# Reviewing a nanobody against an Atopobiaceae DUF7674 domain

The binder covers a mostly helical surface of the target. Acidic residues (Glu23, Glu40, Asp41, Glu87) lie among greasy ones (Leu37, Leu42, Pro45, Leu46, Val83, Ala91), with the basic Arg48 close by. Loop residues Trp27, Gln28 and Tyr114 add aromatic and polar surface. The target is the DUF7674 domain-containing protein from Atopobiaceae, and the binder is a single-domain antibody (nanobody), numbered sequentially along its chain.

Structures and binding outcomes here come from a computer model, not from experiments.

Target sequence: MDETKLNTLLLERFPELTGQFEEYTSWQDGIETGCFLTFEDLLLPLARQALNAHDKDFLARMGDFIEELMTSDDEHAVNVATVGLIEGLKAYGNPLIRSFLGPVSLEEFDTMAY

Starting binder sequence: QVQLVESGGGLVQAGGSLRLSCAASGFTVSDVQMHWYRQAPGKEREWVAAIRWYGDSTHYADSVKGRFTISRDNAKNTVYLQMNSLKPEDTAVYYCNVFIIDDDLNSANYWGQGTQVTVSA

In the starting model, CDR1 residues Gln33 and His35 hydrogen-bond to the target's Asp41. CDR2 spans the acidic patch, with Arg52 forming salt bridges to Glu40 and Glu87. CDR3 lies along the surface from Glu23 to Gln49, and framework residues Tyr37, Arg45 and Trp111 meet Trp27. This design is the first incumbent, and each variant is compared with the incumbent of its moment.

## p.Asp31Glu

This CDR1 edit is computed to be neutral, so the incumbent stays. Asp31 only grazes the target's Arg48, and Glu31 does the same. Both side chains are acidic, so the edit probably changes little that Arg48 can sense.

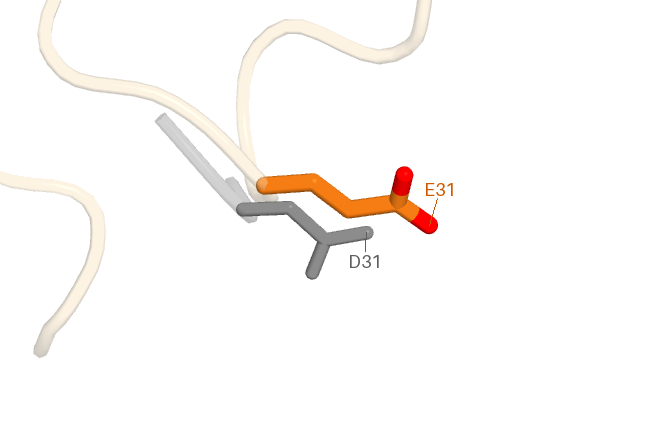
Close-up of p.Asp31Glu, with the old side chain in gray and the new one in orange; no target residue is close enough to be drawn. Each close-up shows one of several predicted models, with close polar atoms joined by dashes; only those that persist from model to model count as bonds in the text.

## p.Ser57Arg

The modelled interface improves with this CDR2 edit, and the variant becomes the incumbent. Ser57 has only a marginal contact with the target's Glu87. Arg57 forms a salt bridge with Glu87 and packs against Val83. Opposite charges probably account for much of the predicted gain, although nearby contacts shift too: Tyr54 gains a hydrogen bond to the backbone of Gly88, while Trp53 loses its packing on Arg48.

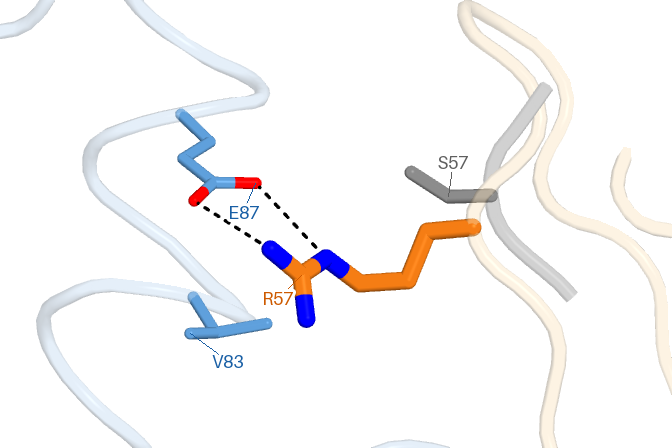
Close-up of p.Ser57Arg beside target residues Val83 and Glu87.

## p.Trp53Ile/p.Tyr54Lys

This pair of CDR2 edits is computed to be unfavorable, and the incumbent is kept. Trp53 packs on the target's Ala91 and Tyr92, whereas Ile53 holds no steady contact. Tyr54 packs on Glu87, Gly88, Ala91 and Tyr114, but Lys54 keeps only faint contact with the last two. Losing two aromatic surfaces at once likely hurts, though the pair cannot show which loss matters more.

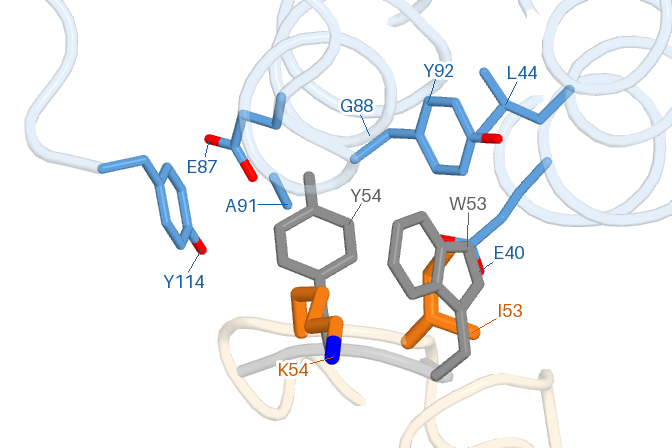
Close-up of p.Trp53Ile/p.Tyr54Lys near target residues Glu87, Gly88, Ala91, Tyr92 and Tyr114.

## p.His59Asn

The modelled interface deteriorates greatly, and the incumbent remains in place. In CDR2, His59 packs on the target's Phe36, Leu37 and Glu40 and hydrogen-bonds to Glu40. The model cannot place Asn59 reliably. Asparagine is polar but has no aromatic ring, which may leave the greasy part of this site poorly filled.

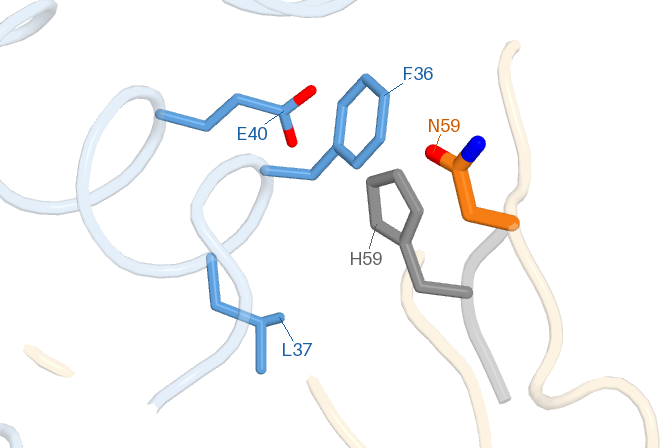
Close-up of p.His59Asn with target residues Phe36, Leu37 and Glu40.

## p.Phe99Lys

This CDR3 edit is expected to hurt badly, so it is not carried forward. Phe99 packs on the target's Glu23, Tyr24 and Leu42; Lys99 has no dependable position in the model. Glu23 might seem to invite a positive charge, but lysine gives up the aromatic surface that meets Tyr24 and Leu42, a likely reason for the predicted loss.

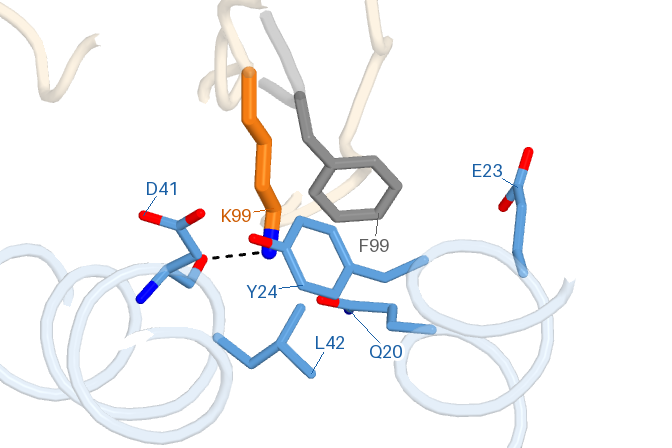
Close-up of p.Phe99Lys around target residues Glu23, Tyr24 and Leu42.

## p.Ile101Met

Here the prediction is essentially level, and the incumbent stands. Ile101, in CDR3, packs on the target's Gln20, Leu42, Pro45 and Leu46. Met101 keeps Gln20 and Leu42, gives up Pro45 and Leu46, and picks up Leu17. One nonpolar side chain replaces another, so the exchange of contacts plausibly balances out.

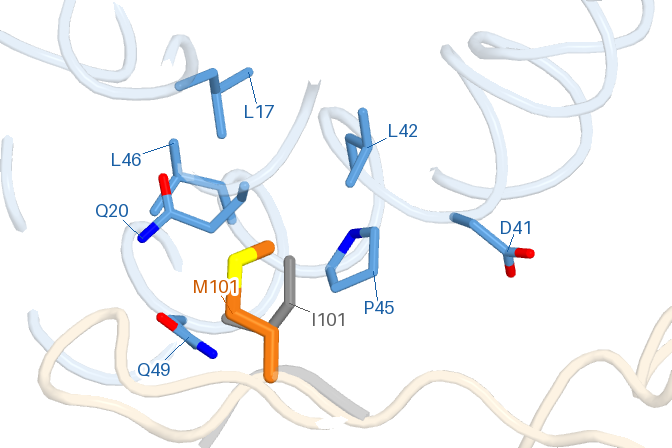
Close-up of p.Ile101Met among target residues Leu17, Gln20, Leu42, Pro45 and Leu46.

## p.His59Met

Methionine at this CDR2 position is computed to be strongly unfavorable, and His59 is retained. Of the histidine's contacts with the target's Phe36, Leu37 and Glu40, Met59 keeps only the packing on Leu37. It is nonpolar and cannot replace the hydrogen bond to Glu40, which probably contributes to the loss.

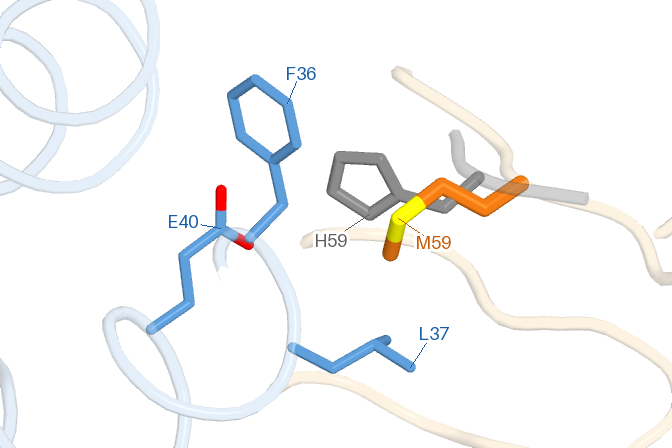
Close-up of p.His59Met with target residues Phe36, Leu37 and Glu40.

## p.His59Phe

The modelled interface again deteriorates greatly, leaving the incumbent unchanged. Phe59 restores an aromatic ring, yet the model finds no reliable placement for it beside the target's Phe36, Leu37 and Glu40. Phenylalanine lacks histidine's polar ring atoms. Taken with the asparagine and methionine variants, this suggests that the site needs a ring and polarity together.

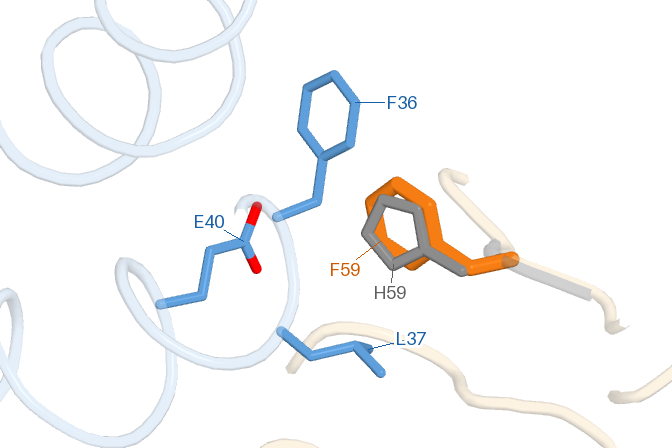
Close-up of p.His59Phe with target residues Phe36, Leu37 and Glu40.

## p.Gln33Tyr/p.His35Arg

This pair of CDR1 edits is expected to hurt severely, and the incumbent is kept. Gln33 and His35 both hydrogen-bond to the target's Asp41, and Gln33 also packs on it. Neither Tyr33 nor Arg35 is placed with confidence. Arginine's charge could in principle suit Asp41, but its greater bulk may not fit here. The pair alone cannot assign the blame.

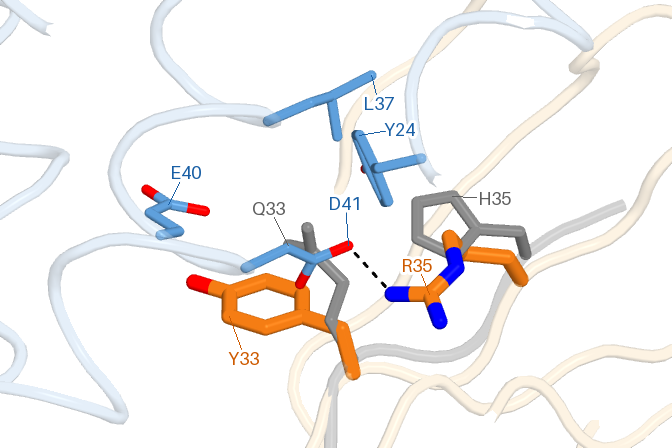
Close-up of p.Gln33Tyr/p.His35Arg near target residues Tyr24, Leu37, Glu40 and Asp41.

## p.Val32Asn

This CDR1 edit is computed to make no real difference, so the incumbent stays. Neither Val32 nor Asn32 has a steady contact with the target, which fits a result that is indifferent to the switch from nonpolar to polar.

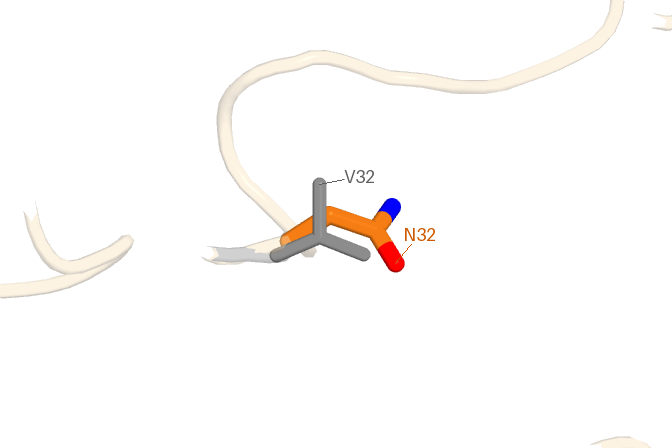
Close-up of p.Val32Asn, with no target residue close enough to be drawn.

## p.Asn109His

The modelled interface improves greatly, and this CDR3 variant becomes the incumbent. Asn109 scarcely meets the target's Glu23 and Trp27. His109 packs on Glu23, Tyr24 and Trp27 and hydrogen-bonds to the backbone of Glu23 and Tyr24. An aromatic, polar side chain likely suits this mixed site. Ile101 also regains a hydrogen bond, through its own backbone, to Gln49.

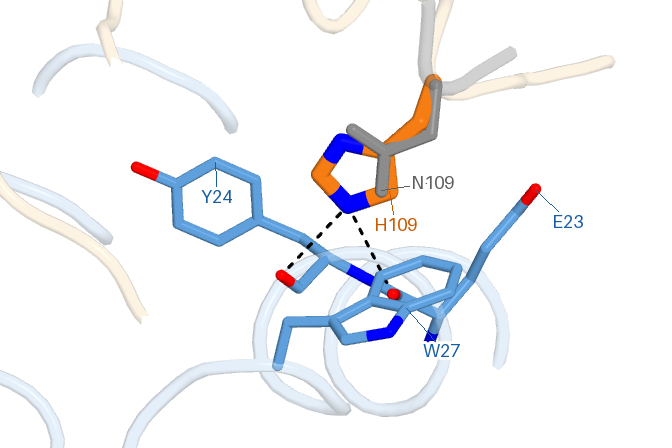
Close-up of p.Asn109His against target residues Glu23, Tyr24 and Trp27.

## p.Gln33Tyr/p.Tyr54Met

Together, these CDR1 and CDR2 edits are predicted to leave binding about where it was, and the incumbent is unchanged. Tyr33 packs on the target's Leu37, Glu40 and Asp41 and hydrogen-bonds to Glu40, with a further hydrogen bond from its backbone to Asp41. Met54 loses Tyr54's packing on Ala91 and Tyr114. New contacts at one site may offset losses at the other. Tyr33 is evidently tolerated in this setting, which shifts suspicion for the earlier CDR1 failure toward Arg35 without proving it.

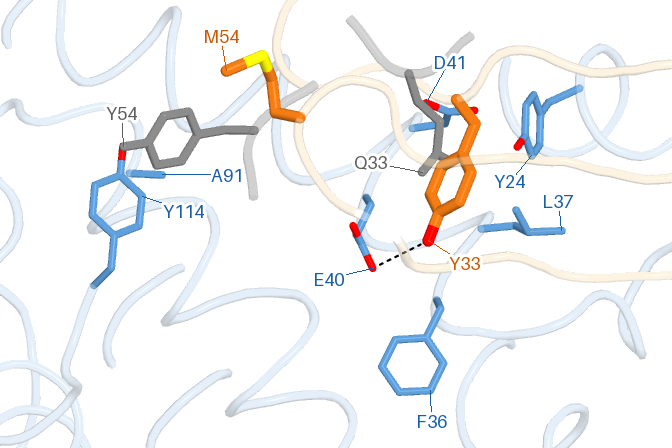
Close-up of p.Gln33Tyr/p.Tyr54Met near target residues Leu37, Glu40, Asp41, Ala91 and Tyr114.

## p.Tyr54Met

On its own, this edit is also computed to be neutral, and Tyr54 stays. Tyr54 packs on the target's Ala91 and Tyr114; Met54 packs on Gly88, Ala91 and Tyr92. Methionine is nonpolar and sizable, so it can probably replace enough of the lost packing.

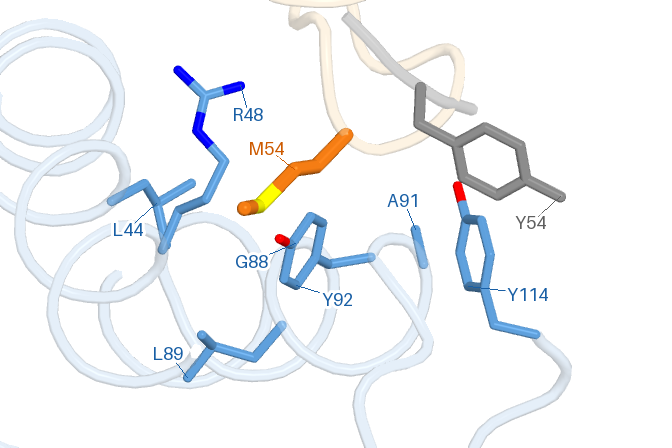
Close-up of p.Tyr54Met around target residues Gly88, Ala91, Tyr92 and Tyr114.

## p.Tyr54Trp/p.Ala108Gly

This combination of CDR2 and CDR3 edits is computed to be favorable, and it becomes the incumbent. Trp54 keeps Tyr54's packing on the target's Ala91 and Tyr114, extends it to Glu40, Leu44, Glu87 and Gly88, and hydrogen-bonds to Glu87. Gly108, like Ala108, makes only slight contact with Glu23. Tryptophan's larger aromatic surface is a plausible source of the gain, but the edits are never separated. CDR3 also shifts, with Asp103 now packing on and hydrogen-bonding to Gln49.

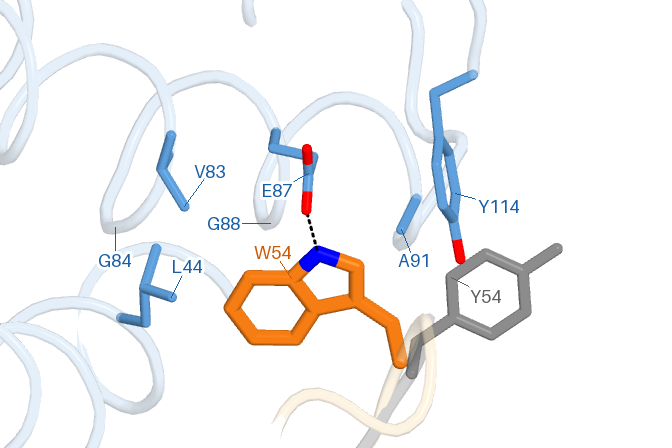
Close-up of p.Tyr54Trp from the paired variant, near target residues Leu44, Glu87, Gly88, Ala91 and Tyr114.

## p.Arg57Tyr/p.Ile101Phe

The modelled interface deteriorates greatly with this CDR2 and CDR3 pair, so the incumbent holds. The edited sites do not explain why: Tyr57 still packs on the target's Val83, while Phe101 keeps Ile101's contacts and adds Leu17. The visible losses are nearby, where Asp103 lets go of Gln49 and Leu105 of Glu16. Neither edit can be singled out.

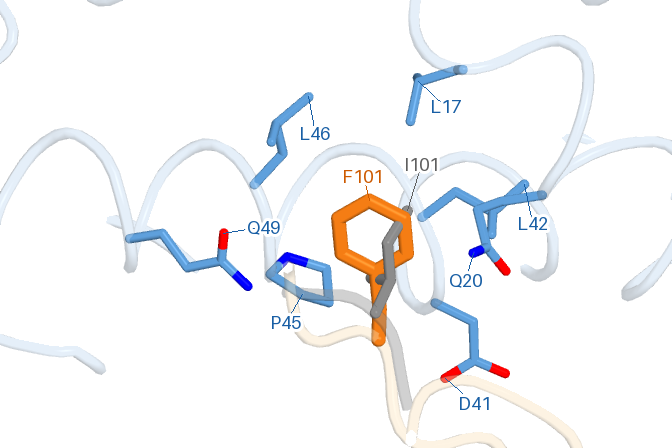
Close-up of p.Ile101Phe from the paired variant, among target residues Leu17, Gln20, Pro45, Leu46 and Gln49.

## p.Trp53Arg

This CDR2 edit is computed to be unfavorable, and Trp53 is kept. Trp53 now touches the target's Glu40 and Leu44 only lightly, but Arg53 sits close to Arg48, where like charges probably repel. Trp54 also loses its packing on Glu40 and its hydrogen bond to Glu87, and Asp31 loses a backbone hydrogen bond to Arg48.

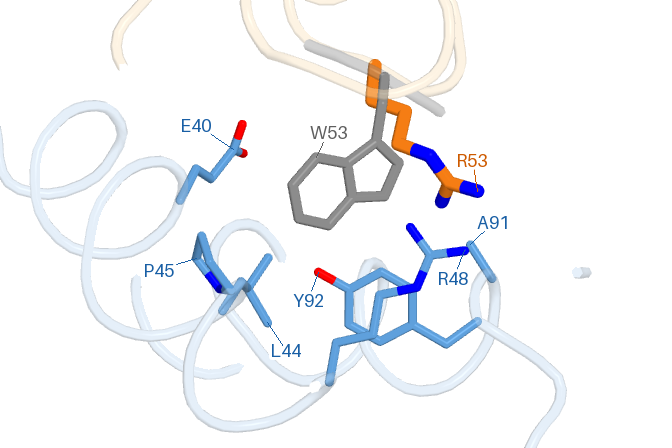
Close-up of p.Trp53Arg near target residues Glu40, Leu44 and Arg48.

## p.Ser107Thr

This small CDR3 edit is expected to hurt greatly, and the incumbent stands. Ser107 packs on the target's Gln20 and hydrogen-bonds to Glu23; Thr107 keeps the packing but loses the hydrogen bond. Threonine retains the hydroxyl, so its extra bulk may be the problem. Contacts from Asp103 to Gln49 and from Leu105 to Glu16 vanish as well.

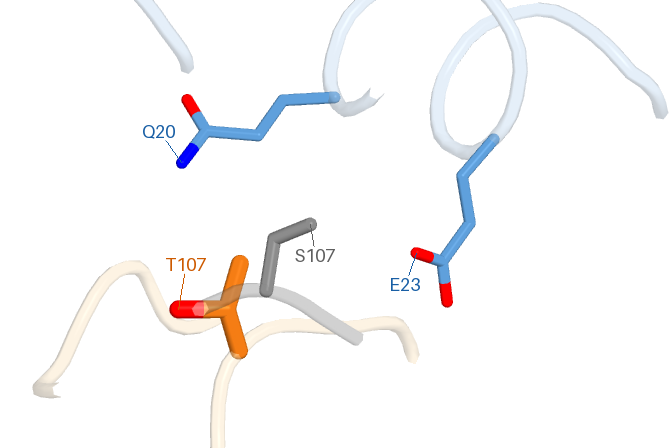
Close-up of p.Ser107Thr beside target residues Gln20 and Glu23.

## The design that stands

The overall best carries p.Tyr54Trp, p.Ser57Arg, p.Ala108Gly and p.Asn109His, and is predicted to be far better than the starting binder.

Final binder sequence: QVQLVESGGGLVQAGGSLRLSCAASGFTVSDVQMHWYRQAPGKEREWVAAIRWWGDRTHYADSVKGRFTISRDNAKNTVYLQMNSLKPEDTAVYYCNVFIIDDDLNSGHYWGQGTQVTVSA

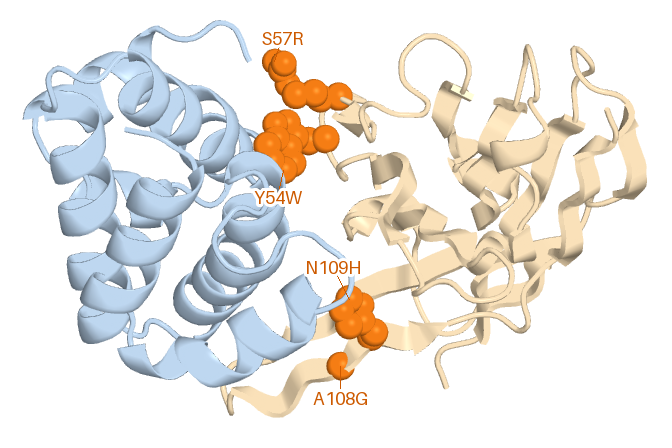
The whole final complex, with the target in pale blue, the binder in pale orange, and the side chains that differ from the start as orange spheres.

## What this target wants from a binder

The predictions favor a binder that meets the target's acidic patch with positive charge and its greasy helix faces with aromatic side chains. Arg57 helps when it replaces serine near Glu87 and Val83. Its later swap to tyrosine came with another edit, so how far it can vary is unsettled. Arg52, never varied, makes salt bridges to Glu40 and Glu87 and looks worth keeping.

Position 59 is the most demanding site tested: beside Phe36, Leu37 and Glu40, histidine is favored over asparagine, methionine and phenylalanine. Position 109 also favors histidine over asparagine, against Glu23, Tyr24 and Trp27. Position 99 favors phenylalanine over lysine, and position 107 favors serine over the slightly larger threonine.

At position 54, a broad side chain seems best. Methionine matches tyrosine, and tryptophan looks better still, though it arrived together with Gly108. Position 53 should stay tryptophan and avoid arginine so near Arg48. Position 101 accepts isoleucine or methionine, while phenylalanine remains doubtful because it was tried only in a pair.

In CDR1, His35 is best left alone, since arginine there is suspect. Position 33 appears to allow glutamine or tyrosine, and positions 31 and 32 have little influence in the changes tried. Above all, the predictions advise against giving up a ring or a hydrogen bond at the central contacts without replacing what it does.